The target was FliS, a flagellar secretion chaperone from Gammaproteobacteria. Its site was a helical surface on which a hydrophobic patch lay among polar and charged residues, and the binder was a nanobody. All structures and outcomes were computed rather than measured, so every effect on binding is a prediction.

Target sequence: MFTEESGFDAYQQVDVEAQAAAASPYQLVLMLIEGFLDTLTRAEGHMEAKRFKEKGEAIARCLDIIGGLNSALDMERGGEMAEQMNRLYDFCSLRLFEASTGNDATKLAEVREVMTNIQEGWKNFGVAHGNN

Starting nanobody: QVQLVESGGGLVQPGRSLRLSCAASGYNVRHRIMAWYRQAPGKQRELVASITSRGSTNYADSVKGRFTISRDNGKNTVYLQMNSLKPEDTAVYYCNVNMRRYWGQGTQVTVSS

The two are predicted to dock like this:
Amino acid sequence: MFTEESGFDAYQQVDVEAQAAAASPYQLVLMLIEGFLDTLTRAEGHMEAKRFKEKGEAIARCLDIIGGLNSALDMERGGEMAEQMNRLYDFCSLRLFEASTGNDATKLAEVREVMTNIQEGWKNFGVAHGNN
Amino acid sequence: QVQLVESGGGLVQPGRSLRLSCAASGYNVRHRIMAWYRQAPGKQRELVASITSRGSTNYADSVKGRFTISRDNGKNTVYLQMNSLKPEDTAVYYCNVNMRRYWGQGTQVTVSS
């Protein structure tokens, strides 16, 4: 099906879905955020090195992960927290799109800040609620 | 995996309208940014319009006010309503999900007297 696409993306999509099947909801979110931040780091490096094809592929991967995080939200039971998370994920998606089309590293830095804050908050939530 | 099938193109006279559709399969488009691009002969593919999962839109200056992007997540489909078509809009139109590197065949739009 995929043309001009590296096999890397297909592997990662399948791997993420398999991990989601095995992990608790808490662990799934943490794994997705960690994978996002790792991939964002690669995108930042590619952009700095002017490897624009690789940068675009990494940003597309980041967008896929954000889509997965958004899909995992329990909008019916998560209340205002889930709504706020949905808005933050949508903001990050827009900034990633803009960063890629404009080769604008400042927008990647904005996304990193938001996602790092989300990661920290999620870890604190897990500690407070005994998810260790 | 992801398949994107564009349709709705055709040959039309200037000033007329067309509505393009892009049906996605293999992935749910609900939480993904969707976009339309176009490529005229001998030119690079250019962004025409984009729409976020929450409905925020952006448009190229050349189509602003004439084109409207929309989405129907229930049908896993994105649309481009193209009004007041001009010969300069002649191109193959492609849809795209989350800036993925997959491009379908596109749909030809030709605006000619």
């Amino acid at each position: 099906m995929f043309t001009e696409e590296s096999g890397f993306d297909a592997y990662q999509q399948v791997d993420v879905e398999a991990q989601a099947a095995a992990a608790s909801p808490y662990q799934l979110v943490l794994m997705l955020i960690e994978g996002f931040l790792d991939t964002l780091t690669r995108a930042e490096g590619h952009m700095e090195a002017k490897r624009f094809k690789e940068k675009g592929e990494a940003i597309a991967r980041c967008l896929d992960i954000i889509g997965g995080l958004n899909s995992a939200l329990d909008m019916e039971r998560g209340g205002e927290m889930a709504e706020q998370m949905n808005r933050l994920y949508d903001f990050c998606s827009l900034r990633l799109f803009e960063a890629s089309t404009g080769n604008d590293a400042t927008k990647l830095a904005e996304v990193r800040e938001v996602m790092t804050n989300i990661q920290e908050g999620w870890k604190n939530f897990g500690v407070a609620h005994g998810n260790n | 995996q992801v398949q994107l099938v564009e349709s709705g193109g055709g040959l039309v006279q200037p000033g007329r309208s067309l509505r393009l559709s892009c049906a996605a399969s293999g992935y749910n488009v609900r939480h993904r940014i969707m976009a339309w691009y176009r490529q005229a002969p001998g030119k690079q593919r250019e962004l025409v319009a984009s729409i976020t999962s929450r409905g925020s839109t952006n448009y190229a200056d050349s189509v602003k006010g004439r084109f409207t992007i929309s989405r129907d997540n229930g049908k896993n489909t994105v649309y481009l309503q193209m009004n007041s078509l001009k010969p300069e809009d002649t191109a193959v139109y492609y849809c795209n999900v989350n800036m993925r590197r997959y491009w379908g065949q596109g749909t030809q739009v030709t605006v000619s007297s």

Residues were numbered sequentially along each chain, not by an antibody scheme. In the starting model, binder Ile33, Ala35, Leu47, Ser50 and Met99 gathered around target Phe97, with Ile33 and Met99 also reaching target Leu63. Binder Thr52, Ser53 and Arg54 in CDR2 hydrogen-bonded to target Asp90, and Arg100 in CDR3 formed a salt bridge with target Asp64. Each step was made on, and compared with, the best design so far, called the baseline.

## Step 1: Tyr27Lys

Tyr27Lys in CDR1 was predicted to be tolerated, with essentially no change in binding. Neither side chain kept a steady contact with the target, which probably explained why exchanging a ring for a positive charge mattered so little. The baseline kept Tyr27.

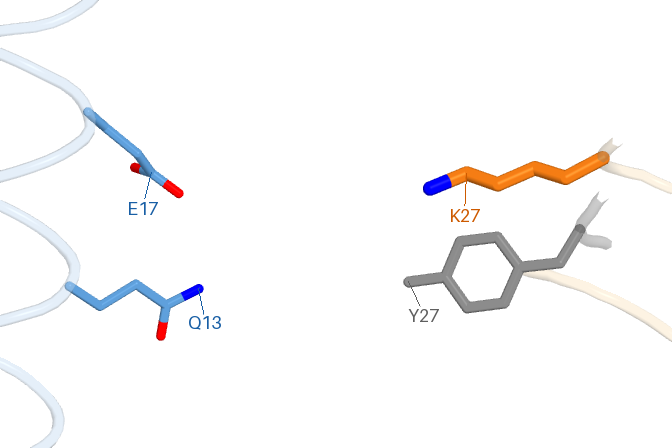
Tyr27Lys is shown with target Gln13 and Glu17, with the old side chain gray, the new one orange and target residues blue. Each close-up shows one of several predicted models, with close polar atoms joined by dashes; the discussion ignores those that don't recur across predictions.

## Step 2: Ser50Trp and Met99Gln

With Ser50Trp in CDR2 and Met99Gln in CDR3, predicted binding was weaker, and neither was kept. Both original residues had touched target Phe97, and the variant could not be placed reliably. Tryptophan may have crowded that ring, or glutamine may have been too polar for the patch.

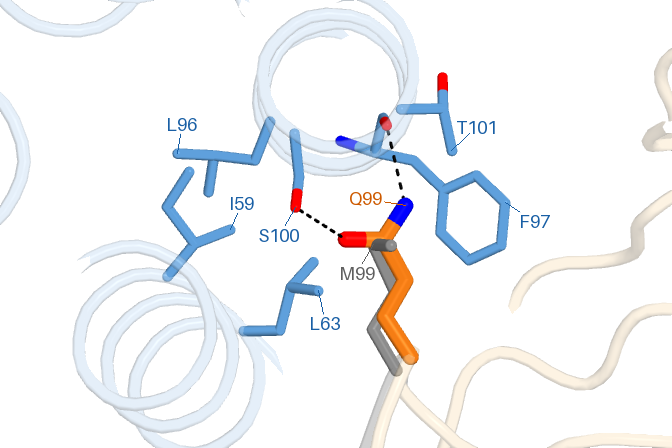
Met99Gln is shown with target Ile59, Leu63, Leu96, Phe97, Ser100 and Thr101.

## Step 3: Thr52His and Tyr102Ile

Thr52His in CDR2 with Tyr102Ile in CDR3 was predicted to be severely damaging, and the pair was dropped. The threonine had hydrogen-bonded to target Asp90 and rested against Leu94, whereas the tyrosine only grazed target Phe2. Disruption around Asp90 was plausible, but no dependable binding geometry emerged and the substitutions were not separated.

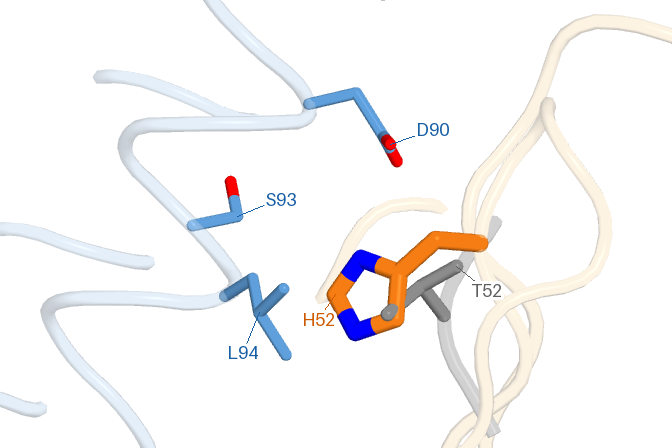
Thr52His is shown with target Asp90, Ser93 and Leu94.

## Step 4: Arg54Leu

Arg54Leu in CDR2 was expected to enhance affinity and entered the baseline. The arginine had hydrogen-bonded to target Asn86 but held its positive charge close to target Arg87. Leucine lay against target Asn86, Arg87 and Asp90 and preserved the backbone hydrogen bond to Asp90. Relief of repulsion probably outweighed losing both the Asn86 bond and a side-chain bond from binder Ser53 to target Asp90.

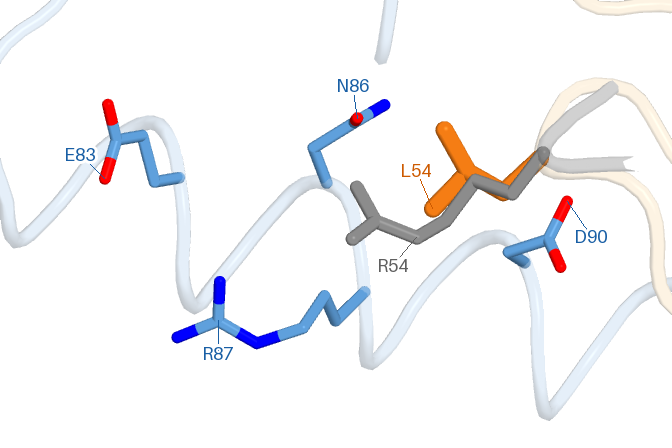
Arg54Leu is shown with target Glu83, Asn86, Arg87 and Asp90.

## Step 5: Met99Leu

The predicted effect of Met99Leu in CDR3 was negative, so the baseline stood. Leucine retained the contacts with target Leu63 and Phe97 but no longer reached Ser100. Its shorter, branched side chain may have covered the patch less fully than flexible methionine.

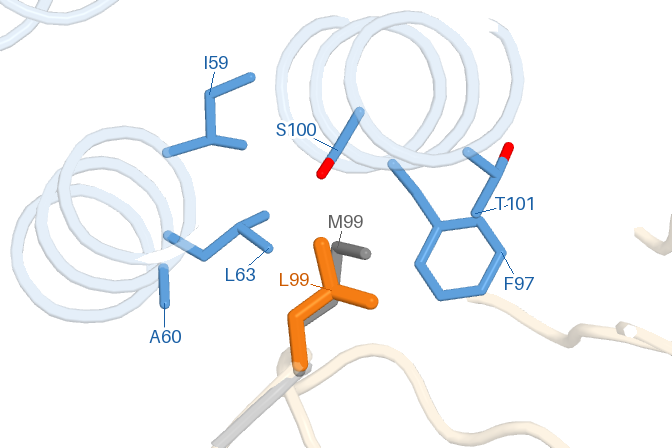
Met99Leu is shown with target Ile59, Ala60, Leu63, Phe97, Ser100 and Thr101.

## Step 6: Arg32Gln and Ser56Thr

Combining Arg32Gln in CDR1 with Ser56Thr in CDR2 made predicted binding much weaker, and both were discarded. The arginine had lain against target Gly67, while the serine only brushed target Asp90 and Leu94. The variant's orientation was uncertain, and this step alone could not apportion the loss.

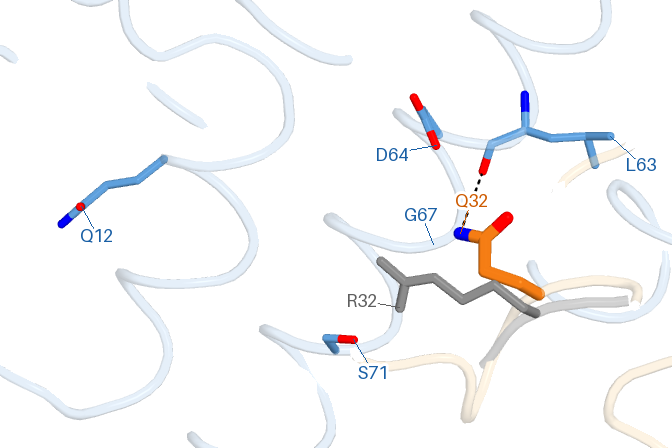
Arg32Gln is shown with target Gln12, Leu63, Asp64, Gly67 and Ser71.

## Step 7: Ser50Val and Ser53Asp

The CDR2 pair Ser50Val and Ser53Asp was expected to reduce affinity sharply and was not adopted. Binder Ser50 had contacted target Phe97, and binder Ser53 had made a backbone hydrogen bond to target Asp90. Valine may have crowded the ring, or aspartate may have repelled Asp90, but there was no reliable model in which to check either idea.

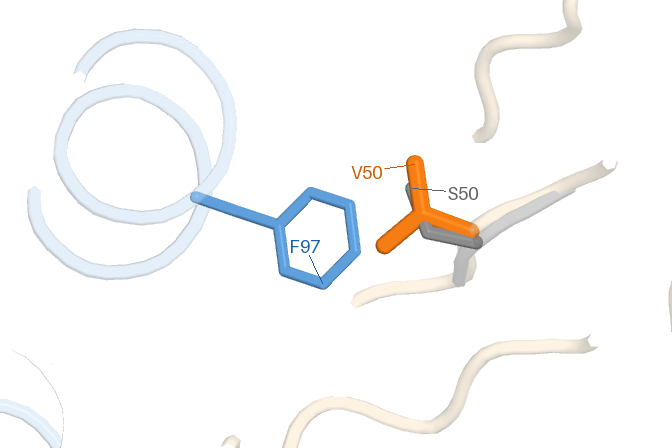
Ser50Val is shown with target Phe97, with the variant superimposed on the earlier design's pose.

## Step 8: Arg32Gln

Arg32Gln alone was predicted to be severely damaging and was rejected. The complex again lacked a well-defined arrangement, so this substitution was sufficient to explain a loss like that in step 6. Arginine's long side chain may have covered the helix surface left open at target Gly67, although that contact hardly accounted for so large an effect.

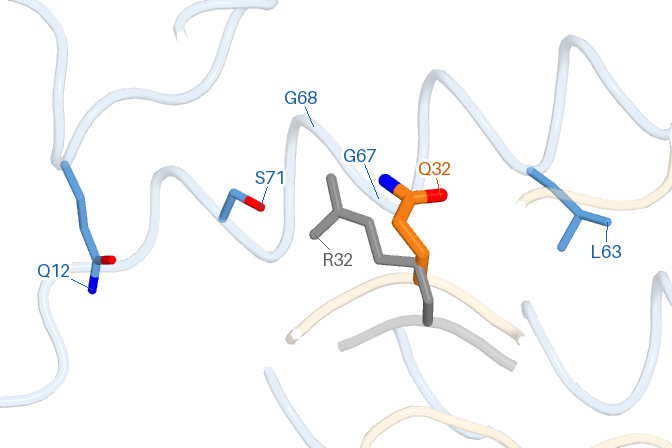
Arg32Gln is shown with target Gln12, Leu63, Gly67, Gly68 and Ser71.

## Step 9: Ile33Leu

Ile33Leu in CDR1 gave weaker predicted binding, and isoleucine stayed. Leucine still met target Phe97 but lost Leu63, and binder Ala35 also lost its contact with Phe97. Because the two isomers are similarly hydrophobic, the position of the branch was probably what mattered.

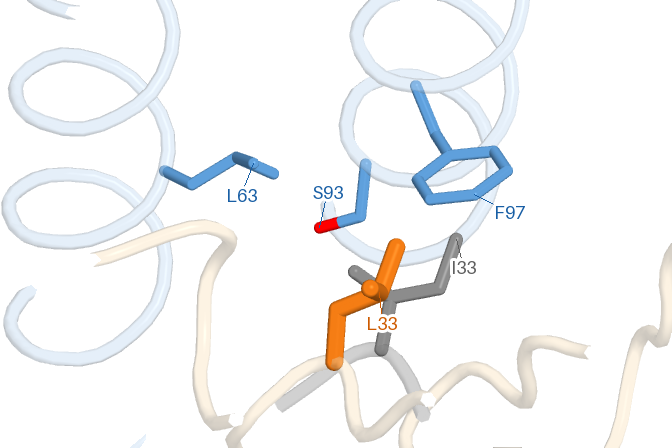
Ile33Leu is shown with target Leu63, Ser93 and Phe97.

## Step 10: Met99Leu and Arg101Asp

Together, Met99Leu and Arg101Asp in CDR3 were predicted to be advantageous, and both joined the baseline. Leucine again touched target Leu63 and Phe97 without reaching Ser100. Binder Arg101 had only skimmed target Glu57, whereas the aspartate sat near the like-charged target Glu5, and neighbouring binder Arg100 gained a salt bridge with target Asp9.

Since Met99Leu alone had been unfavorable on the same baseline, the gain pointed to Arg101Asp, at least in this combination. Removing a positive charge beside binder Arg100 may have helped that residue engage the target, despite the possible repulsion from Glu5.

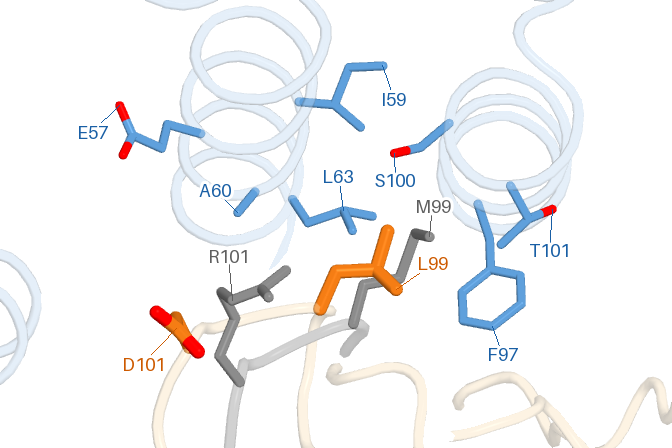
Met99Leu and Arg101Asp are shown with target residues including Glu57, Leu63, Phe97 and Ser100.

## Step 11: His31Asn and Leu54Tyr

For His31Asn in CDR1 with Leu54Tyr in CDR2, the predicted effect was strongly negative, leaving the baseline unchanged. Histidine had contacted target Asn70 and hydrogen-bonded to Asp74, whereas asparagine bonded to target Ser71 instead. Tyrosine touched only target Asn86, giving up Arg87 and Asp90, including the backbone hydrogen bond. Either change could have contributed to the decline.

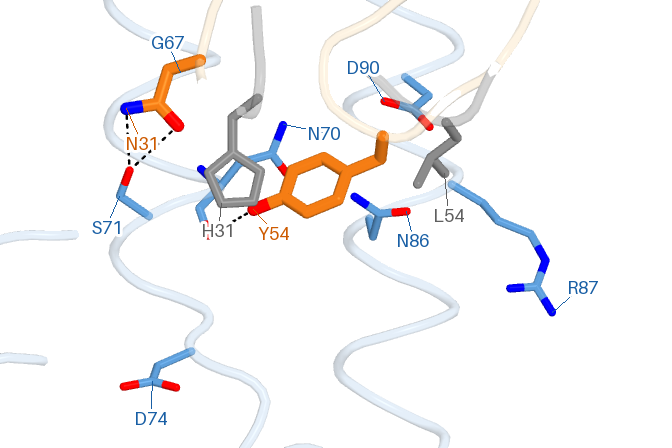
Leu54Tyr and His31Asn are shown with target residues including Asn70, Ser71, Asp74, Asn86, Arg87 and Asp90.

## Step 12: Arg100Phe

Arg100Phe in CDR3 was expected to reduce affinity and was set aside. Phenylalanine rested against target Ala60 and Asp64 but could not form arginine's salt bridges with Asp9 and Asp64. Binder Asn98 also lost its hydrogen bond to target Asp64. This acidic region apparently suited a positive charge better than an aromatic ring.

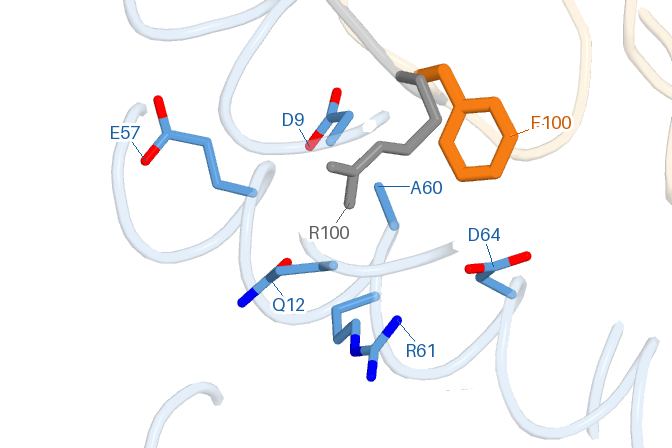
Arg100Phe is shown with target Asp9, Gln12, Glu57, Ala60, Arg61 and Asp64.

## Step 13: Thr52Tyr and Asn98Leu

With Thr52Tyr in CDR2 and Asn98Leu in CDR3, predicted binding was far weaker, and neither was carried forward. The threonine had hydrogen-bonded to target Asp90, and the asparagine to target Asp64 and the Leu63 backbone. Tyrosine was much bulkier and leucine had no polar side-chain group, so either anchor may have failed, but the modelled complex was too uncertain to show which.

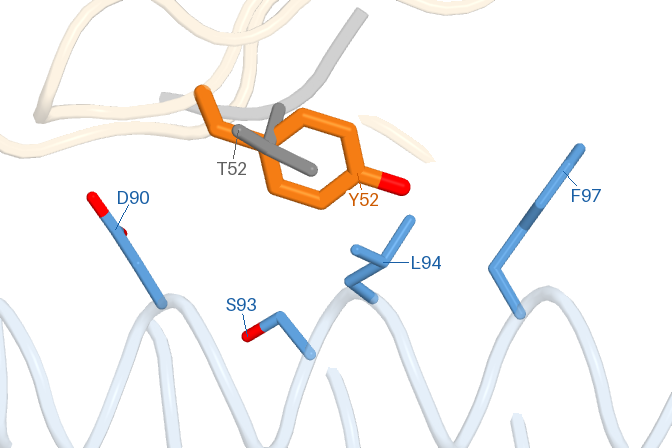
Thr52Tyr is shown with target Asp90, Ser93, Leu94 and Phe97.

## Step 14: Ser53Arg

Ser53Arg in CDR2 was predicted to be damaging and was not retained. Arginine kept the backbone hydrogen bond to target Asp90, and added a contact with target Asn70 and a hydrogen bond to Asn86. These contacts did not explain the loss.

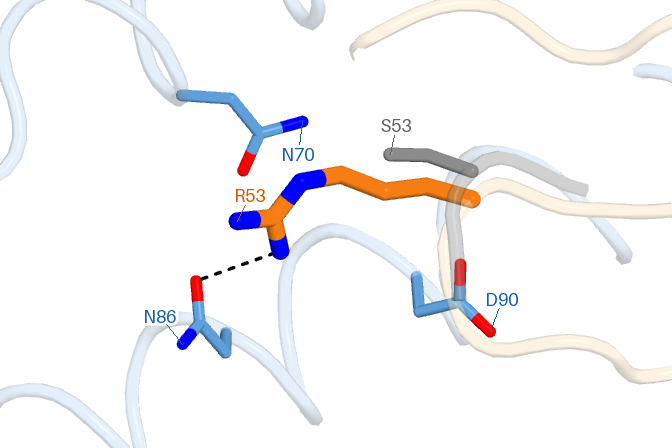
Ser53Arg is shown with target Asn70, Asn86 and Asp90.

## Step 15: Ser53Glu

Ser53Glu made predicted binding stronger and was taken into the baseline. Glutamate kept the backbone hydrogen bond to target Asp90 and bonded to Asn86, although its charge lay close to that of Asp90. The nanobody shifted, bringing binder Ser56 against target Leu94 and letting binder Asn58 hydrogen-bond to target Glu98. Arginine had also reached Asn86, so the repositioning was a likelier source of the gain than that bond alone.

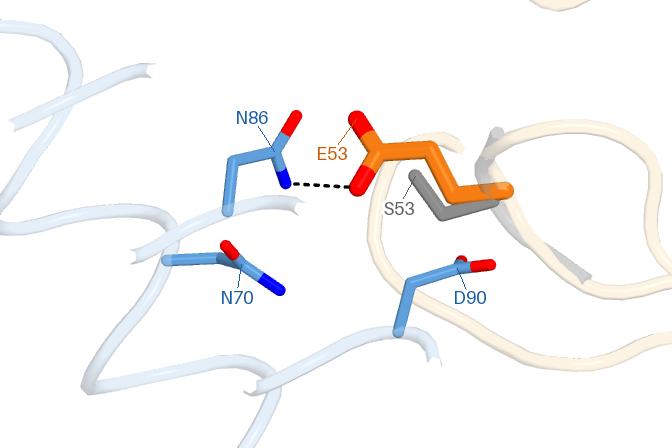
Ser53Glu is shown with target Asn70, Asn86 and Asp90.

## The resulting design

The best design carried Ser53Glu, Arg54Leu, Met99Leu and Arg101Asp. Its predicted binding was much stronger than that of the starting nanobody, and its interface was modelled with confidence.

Final nanobody: QVQLVESGGGLVQPGRSLRLSCAASGYNVRHRIMAWYRQAPGKQRELVASITELGSTNYADSVKGRFTISRDNGKNTVYLQMNSLKPEDTAVYYCNVNLRDYWGQGTQVTVSS

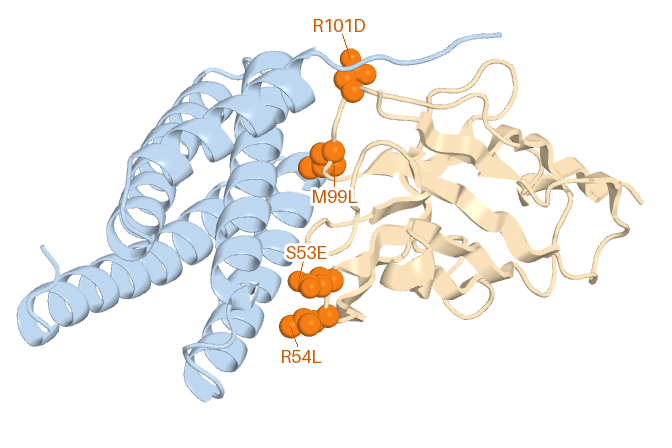
The final complex is shown with the target pale blue, the binder pale orange and the side chains that differ from the start as orange spheres.

## What the predictions favored

At target Leu63 and Phe97, the predictions favored closely fitted, mostly hydrophobic side chains: binder Ile33, Ala35, Leu47, a small Ser50 and a nonpolar residue at 99. Shape mattered, since leucine alone was unfavorable at either 33 or 99.

Around target Asp90, they favored a compact hydrogen-bonding threonine at binder position 52, glutamate at 53 and uncharged leucine at 54, beside target Arg87. Polar anchors completed the interface, with binder Asn98 and positively charged Arg100 at target Asp64, and binder Arg30 and His31 at target Asp74. Arginine at binder position 32 and aspartate at 101 were preferred more than their direct contacts suggested.

The predictions argued against arginine at binder positions 53 and 54, glutamine at 32, and trading the charge at 100 for phenylalanine. Aromatic residues at 50, 52 and 54 also appeared only in designs with weaker predicted binding, although each came with a second substitution, which made that warning less certain.